A binder for this DsbA family protein from Streptomyces faces a problem of mixed chemistry. The site combines a lysine-bearing loop with helices on which leucines and a tyrosine lie beside acidic and basic groups. Covering the nonpolar parts can be favorable, but a polar group deprived of water generally needs a new partner.

Target sequence: MSDSSPARVVLDVWCELQCTDCRAALTDLRALRERYGDRLEQRLRHFPLAKHKHAYAAAQAAEEAAEQGRGWEYAEALLVRAEDLAARGEPVLLEVARELGLDAEEFDTALIDGRHLLAVDADQAEGRAIGVTGTPTYVIGDERLDGGKSQAGLRERIQEIADRLLASAGDA

Starting binder, a 76-residue minibinder: MSKKKRKKLSKKELIKAIEEDVKDIMSQFYADVAFILEDAKDNDDDVDPEDIIDNIVQPAEIQAMKLKLRIEEYLQ

In silico complex, binder last:
């Protein structure tokens, strides 16, 4: 019955799953979820950094997890383990999948056949087209906010924009 | 399983799609390499030159897989 009716704002988060700045951002993302609930939709947008050996595999794994209904949960678990992922690679991807109860055989097959690579590529291409140069980068409304150099004030700015956009939708 | 030639695109359309994909992929490859080299220059740590080479090879492998997957979509 809850059609999650639509007066909601989208927060796009360009993120790379070996990136420790993205891990640091989880506190703010969780606070934003707590504050807004369904009124703020957080979308994970992949921006694998070429210098991180497992970035593309981790992004594809998160897409498989999303197809199985647990995309953000999976991505957050990987970010918490970013150093472990950097050190061990694919075993960590599968361990997290199993811990979350995902279909491990299908998960492993998806990583091998590359079925999500083009979706990851499309996110990255869109990010580059709108000026994303690092992670995390937030887009909300017409504003792009760079979290890769400094986290200071970003949650407050996101809240300011979200509140304004939600107030405008309510007037309609 | 009898593998058929199913063609949804004309030959001209297929060639154009592949040309556009190659341009896009090469542009991304150059961007990745530029990023890797700039990062190595900015982080004047004990960067082993062979690690830089390996980092360049990995993006090339990713781009080759992307091209393969895109062509497979056209050929179905």
């Amino acid at each position: 019955m809850s059609d999650s009716s639509p007066a909601r704002v989208v927060l796009d988060v360009w993120c790379e799953l070996q990136c420790t700045d993205c891990r640091a951002a989880l506190t703010d993302l969780r606070a934003l979820r707590e504050r807004y609930g369904d009124r703020l939709e957080q979308r994970l947008r992949h921006f694998p950094l070429a210098k991180h050996k497992h970035a593309y595999a981790a992004a594809q794994a998160a897409e498989e997890a999303a197809e199985q209904g647990r995309g953000w949960e999976y991505a957050e678990a990987l970010l918490v383990r970013a150093e472990d992922l950097a050190a061990r690679g694919e075993p960590v991807l599968l361990e997290v999948a199993r811990e979350l109860g995902l279909d491990a055989e299908e998960f492993d097959t998806a990583l091998i056949d590359g079925r999500h690579l083009l979706a990851v590529d499309a996110d990255q291409a869109e990010g580059r087209a709108i000026g994303v140069t690092g992670t995390p980068t937030y887009v909300i409304g017409d504003e792009r906010l760079d979290g890769g150099k400094s986290q200071a004030g970003l949650r407050e700015r996101i809240q300011e924009i979200a509140d304004r956009l939600l107030a405008s939708a309510g007037d309609a | 399983m009898s593998k058929k030639k199913r063609k949804k695109l004309s030959k001209k359309e297929l060639i154009k799609a592949i040309e556009e994909d190659v341009k896009d992929i090469m542009s991304q490859f150059y961007a990745d390499v530029a990023f890797i080299l700039e990062d190595a220059k900015d982080n004047d740590d004990d960067v082993d030159p062979e690690d830089i080479i390996d980092n360049i090879v990995q993006p090339a492998e990713i781009q080759a897989m992307k091209l393969k997957l895109r062509i497979e979509e056209y050929l179905q």

All structures and changes in binding described here are computational predictions, not experimental observations.

The binder uses two helices. The first meets the target's Ala50, Lys51 and Arg128, and the second meets its Lys53, Tyr56, Leu117, Leu118 and Asp121. Each round mutates the best design so far, called the reference. Mutated residues always belong to the binder, and the partners they touch belong to the target.

## Round 1: Positions 28, 69 and 70

In Q28M + L69F + R70Q, the mutations replace a hydrogen-bond partner of Arg128, a leucine resting on Leu117 and Leu118, and an arginine that touches Leu118 and pairs with Asp121. The variant is inferior by the score and has no reliable bound position. Lost polar pairing or crowding by the phenyl ring could be responsible.

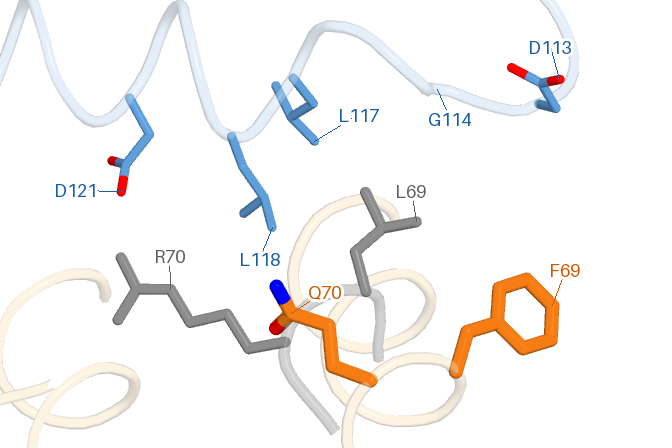
L69F and R70Q near target Leu117, Leu118 and Asp121, overlaid on the reference pose, with old side chains gray, new ones orange and target residues blue. Throughout, dashed lines are the polar contacts of just the one model drawn; a bond that most other predictions lack is treated as absent in the text.

## Round 2: Positions 66 and 69

K66E + L69A alters two residues lying against Leu117 and Leu118, of which Lys66 also forms a salt bridge with Asp121. By the score, the result is inferior. Its placement is uncertain, but glutamate would plausibly repel Asp121, while alanine would cover less of the leucines.

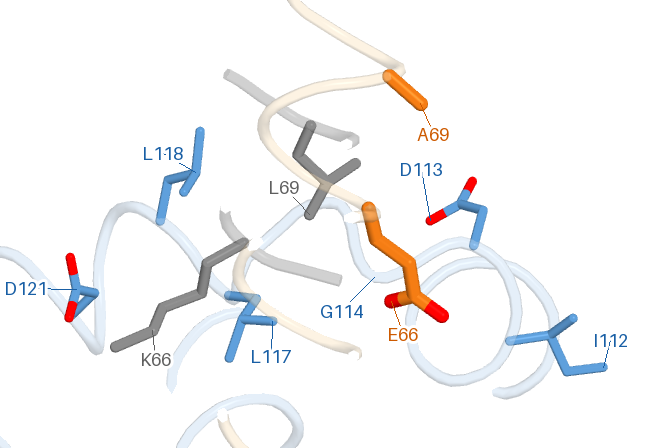
K66E and L69A overlaid on the reference pose, near target Leu117, Leu118 and Asp121.

## Round 3: Positions 32 and 70

Asp32 touches Ala50 and pairs with Arg128, while Arg70 pairs with Asp121. D32K + R70L, which changes both, proves inferior by the score. No dependable complex emerges, perhaps because two salt bridges are removed and a positive charge is placed near the target's arginine.

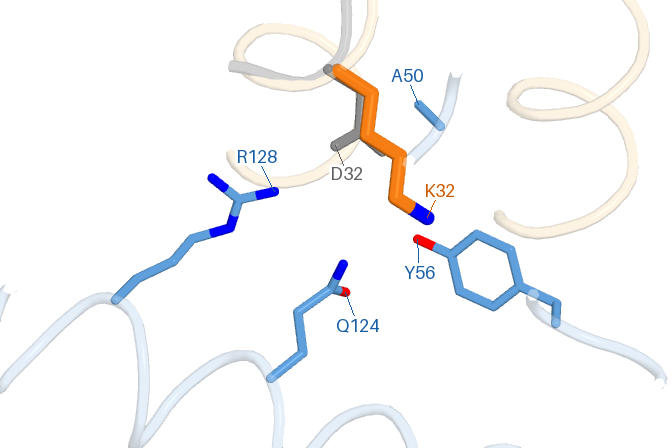
D32K overlaid on the reference pose, near target Ala50 and Arg128.

## Round 4: Positions 39 and 62

D39E + I62Q lengthens the acid paired with Lys51 and replaces an isoleucine nestled against Tyr56 and Leu117. This design is inferior by the score, and its docking is unresolved. An amide may suit that nonpolar patch poorly, though the longer acid could also contribute.

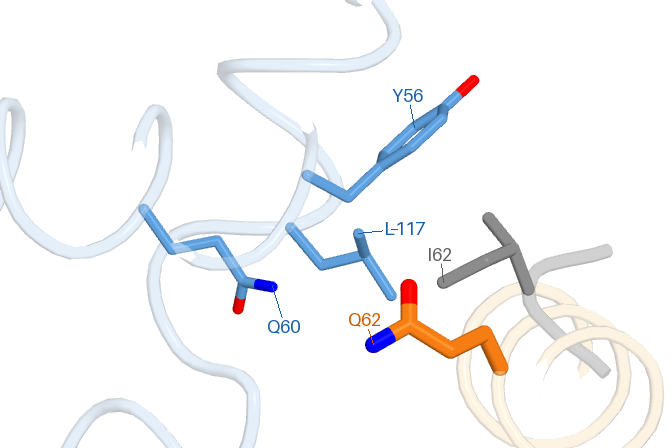
I62Q beside target Tyr56 and Leu117.

## Round 5: Positions 32 and 70

The partners of Arg128 and Asp121 both become uncharged in D32I + R70S. The score ranks this variant inferior, with no trustworthy pose. Since no charge is reversed here, losing the original pairings may be costly in itself.

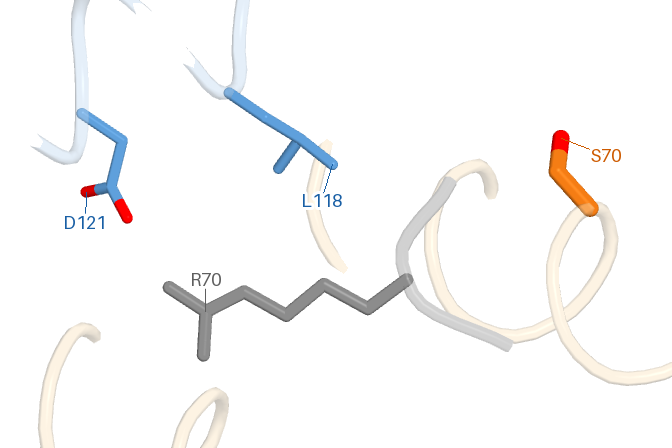
R70S overlaid on the reference pose, near target Leu118 and Asp121.

## Round 6: Positions 35 and 66

F35M + K66I replaces a ring lying on Lys51 and the lysine that spans Leu117, Leu118 and Asp121. The pair is superior by the score and becomes the reference.

Met35 reaches Leu49 and Ala50 as well as Lys51, while Ile66 touches Leu117 and Asp121. Flexible methionine may follow the loop better than a rigid ring, although neither mutation is tested alone. The gain comes despite the loss of the salt bridges from binder positions 32 and 66 and of the binder's Arg70 contact with Leu118.

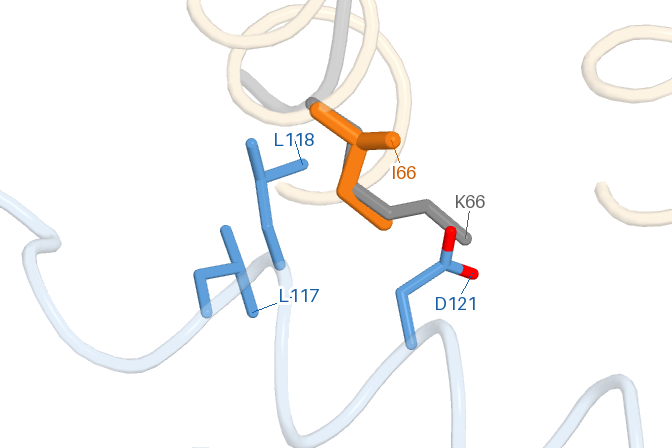
K66I beside target Leu117, Leu118 and Asp121.

## Round 7: Positions 35 and 63

Met35 lies along the loop from Leu49 to Lys51, and Gln63 only grazes Tyr56. With M35L + Q63N, the design is inferior by the score. Neither new residue keeps a stable contact, and the binder's Ile36 leaves Ala50. Branched leucine may lack the reach of methionine.

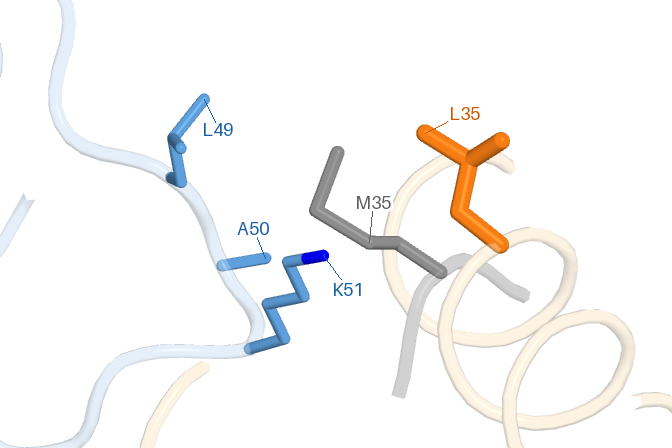
M35L beside target Leu49, Ala50 and Lys51.

## Round 8: Positions 62, 66 and 73

I62Y + I66V + E73L changes the residues touching Tyr56, Leu117 with Asp121, and Leu118, respectively. The outcome is far inferior by the score. No binding arrangement is convincing, so it is only a conjecture that tyrosine crowds the site while valine underfills it.

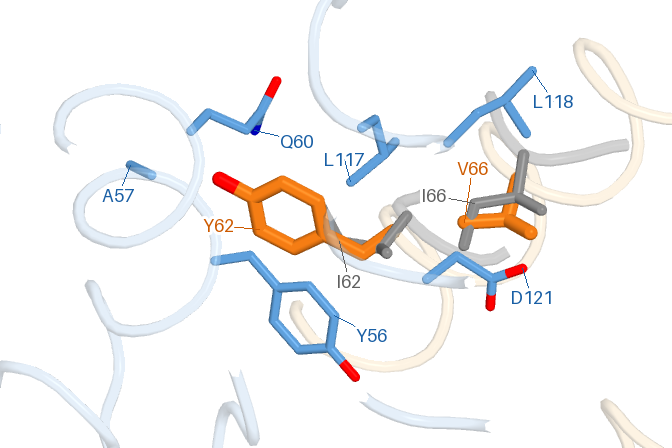
I62Y and I66V near target Tyr56, Leu117 and Asp121.

## Round 9: Positions 55 and 59

N55H + P59M acts on an asparagine that merely brushes Lys53 and a proline with no lasting target contact. By the score, this variant is far superior, and both mutations are carried forward.

His55 hydrogen-bonds to the Ala50 backbone and rests against Lys51 and Lys53. Met59 covers Ala50 and Tyr56, and removing proline may also steady the helix. The added contacts apparently outweigh a lost hydrogen bond from the binder's Gln58 to the Lys53 backbone.

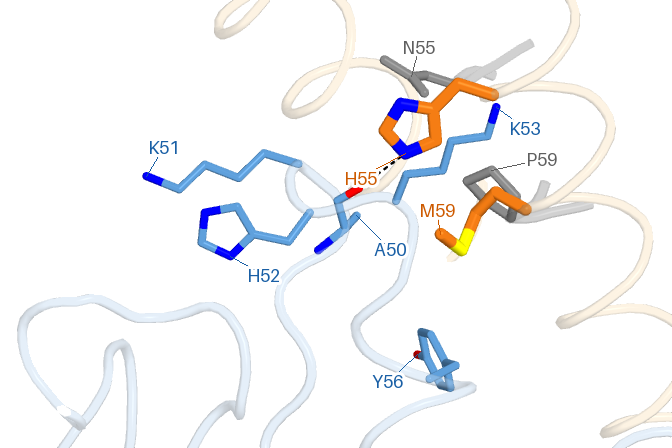
N55H and P59M beside target Ala50, Lys51, Lys53 and Tyr56.

## Round 10: Positions 28 and 39

Gln28 hydrogen-bonds to Arg128, and Asp39 rests on Lys51. Applying Q28P + D39T gives a design inferior by the score. Both partners remain in contact, but proline cannot supply the side-chain hydrogen bond and threonine offers lysine no countercharge, which may explain the decline.

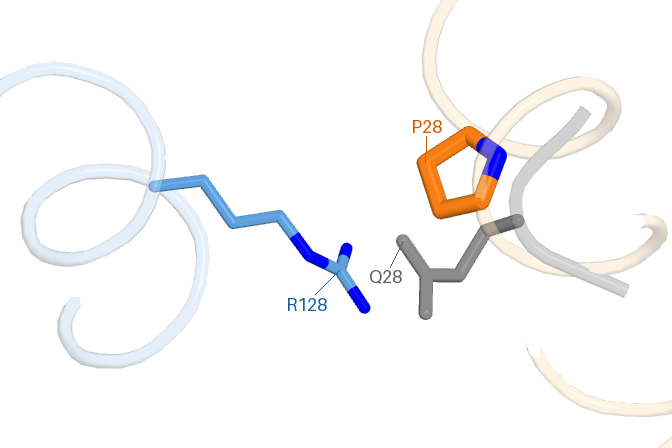
Q28P beside target Arg128.

## Round 11: Positions 28, 35 and 73

Q28Y + M35W + E73L replaces the hydrogen-bond partner of Arg128, the methionine on Ala50 and Lys51, and the glutamate on Leu118. The score places it far below the reference, as a greatly inferior design. Tyr28 touches Arg128 without the hydrogen bond, Trp35 retains only Lys51, and Leu73 loses touch with the target. Greater hydrophobicity seems a poor substitute for fit.

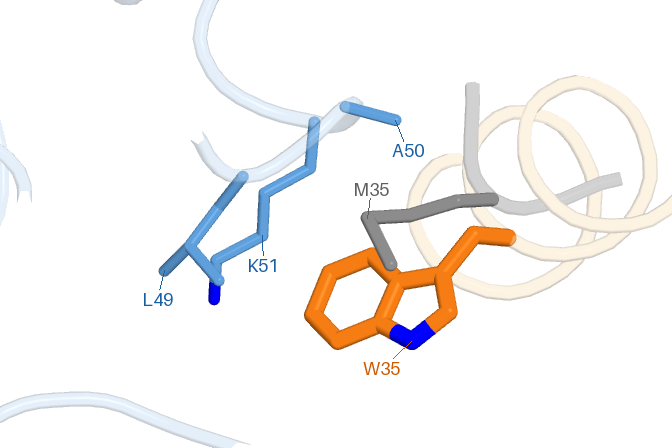
M35W beside target Leu49, Ala50 and Lys51.

## Round 12: Positions 32 and 55

D32W + H55E alters two neighbors of Ala50: the aspartate touching it and the histidine bonded to its backbone. The combination is far inferior by the score and cannot be placed with confidence. Tryptophan may be too bulky, and glutamate may fail to reproduce the ring's fit between Lys51 and Lys53.

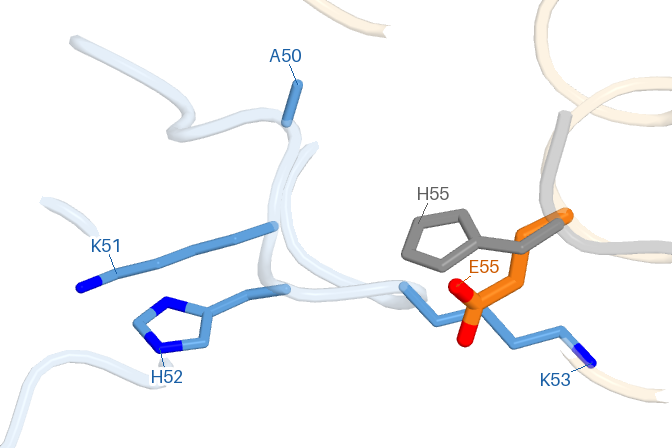
H55E overlaid on the reference pose, near target Ala50, Lys51 and Lys53.

## Round 13: Positions 35 and 55

Met35 and His55 each touch Ala50 and Lys51, and M35W + H55D replaces both. By the score, the design is inferior. Trp35 again meets only Lys51, and Asp55 makes no persistent contact despite the nearby lysines. Elsewhere on the binder, Asp39 leaves Lys51, Gln28 settles against Arg128 and Gln58 regains its backbone bond. Reduced coverage of the loop probably dominates.

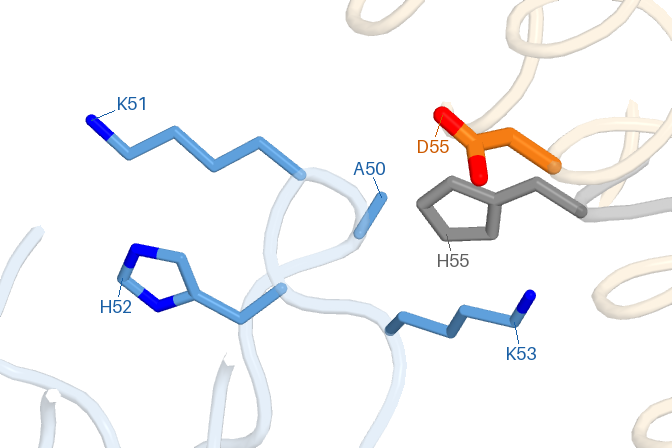
H55D near target Ala50, Lys51 and Lys53.

## Round 14: Positions 35, 55 and 72

M35E + H55N + E72L changes the same two loop contacts, along with a glutamate that has no regular target partner. The result is comparable by the score, and the reference stays.

Glu35 lies along Leu49, Ala50 and Lys51 and hydrogen-bonds to the backbone of the latter two. Asn55 only skims Lys53, Leu72 remains uninvolved, and the binder's Gln58 again bonds to the Lys53 backbone. These hydrogen bonds may compensate for the missing histidine.

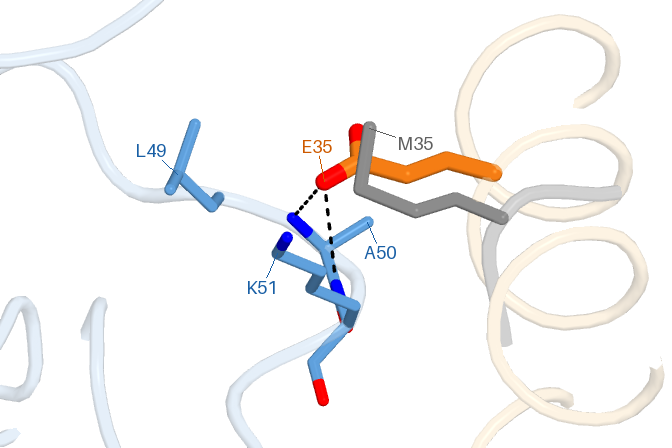
M35E beside target Leu49, Ala50 and Lys51.

## Round 15: Positions 60, 63 and 65

In A60G + Q63R + M65R, the outgoing alanine has no sustained contact, the glutamine lightly touches Tyr56, and the methionine rests on Leu117. This variant is superior by the score and takes over as the reference.

Arg65 keeps the Leu117 contact and hydrogen-bonds to the backbone of Leu111, Ile112 and Asp113. Arg63 bonds to Tyr56 and Gln124, although it approaches the like-charged Arg128. Gly60 stays out of contact. The binder's Gln28 now leans on Arg128, and its Gln58 trades packing on Lys53 for a backbone bond. The arginines' long reach and multiple donors are the likely advantage, but neither is isolated.

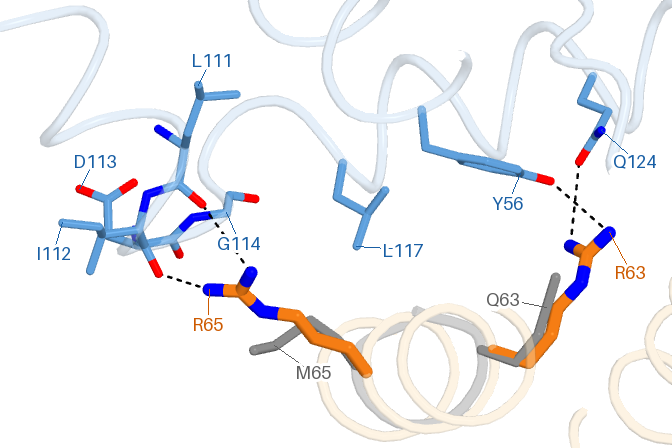
Q63R and M65R near target Tyr56, Leu111, Ile112, Asp113, Leu117 and Gln124.

## Round 16: Positions 32, 62 and 65

D32G + I62F + R65Q replaces the residues on Ala50 and Tyr56, plus the arginine bonded to the target's backbone. It ranks far inferior by the score, without a credible docked structure. Glutamine probably cannot match that bonding network, while glycine may loosen the first helix and phenylalanine may crowd Tyr56.

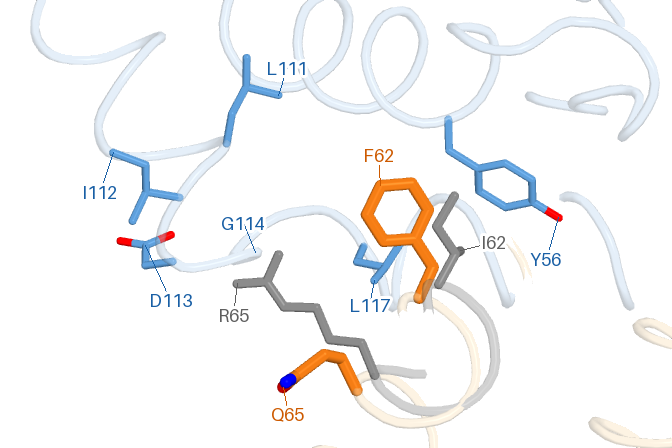
I62F and R65Q overlaid on the reference pose, near target Tyr56, Leu111, Ile112 and Asp113.

## Round 17: Positions 35, 62 and 70

Met35 covers the loop, Ile62 touches Tyr56, and Arg70 pairs with Asp121 while lying near Arg128. M35Q + I62V + R70P is far inferior by the score. Its orientation on the target is undetermined. Proline is a plausible cause, since it removes the salt bridge and tends to disrupt helices, but the other mutations may share the cost.

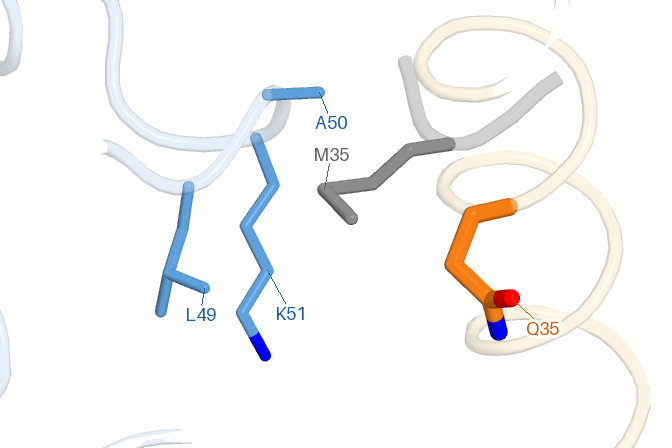
M35Q beside target Leu49, Ala50 and Lys51.

## Round 18: Positions 32, 66 and 73

D32A + I66V + E73G shortens the side chains touching Ala50, Leu117 with Asp121, and Leu118. By the score, the design is far inferior, and no well-defined complex is predicted. Trimming three contacts at once may leave too little complementary surface.

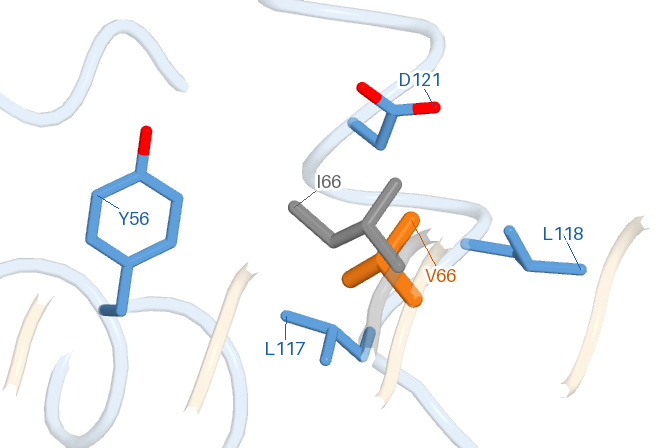
I66V overlaid on the reference pose, near target Leu117 and Asp121.

## What the predictions favor

The best design overall comes from round 15 and carries F35M + N55H + P59M + A60G + Q63R + M65R + K66I. It is far superior to the start by the score, and its interface is confidently predicted.

Final sequence: MSKKKRKKLSKKELIKAIEEDVKDIMSQFYADVAMILEDAKDNDDDVDPEDIIDHIVQMGEIRARILKLRIEEYLQ

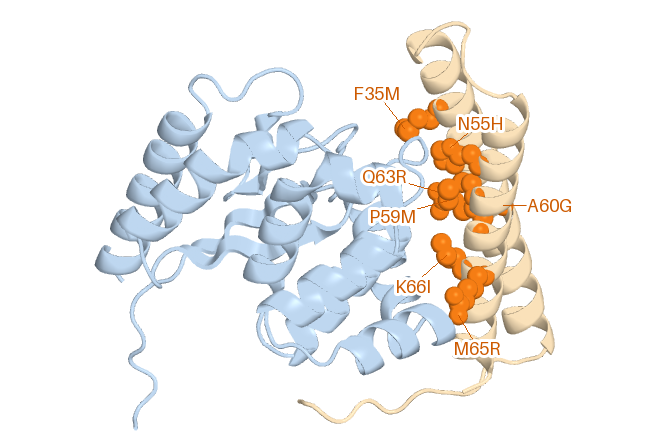
The final complex, with the target pale blue, the binder pale orange and side chains that differ from the start as orange spheres.

Along the target's loop from Leu49 to Lys53, the predictions favor side chains that follow its contour or bond to its backbone. Methionine at binder position 35 and histidine at 55 serve well, and glutamate at 35 with asparagine at 55 appears comparable. On the target's nonpolar patches, they favor the binder's Met59 and Ile62 against Tyr56, and its Ile66 and Leu69 against Leu117.

Around this packing, the preferred binder residues are polar: Gln28 facing Arg128, Arg63 reaching Tyr56 and Gln124, Arg65 bonding to the backbone from Leu111 to Asp113, and Arg70 pairing with Asp121. The binder's Asp32, Asp39 and Glu73 are also retained.

The predictions disfavor designs with tryptophan at 35, aromatic rings at 62, acids at 55, shortened side chains at 66 or 69, or proline at 28 or 70. Because mutations always come in groups, these preferences apply more securely to combinations than to any single residue.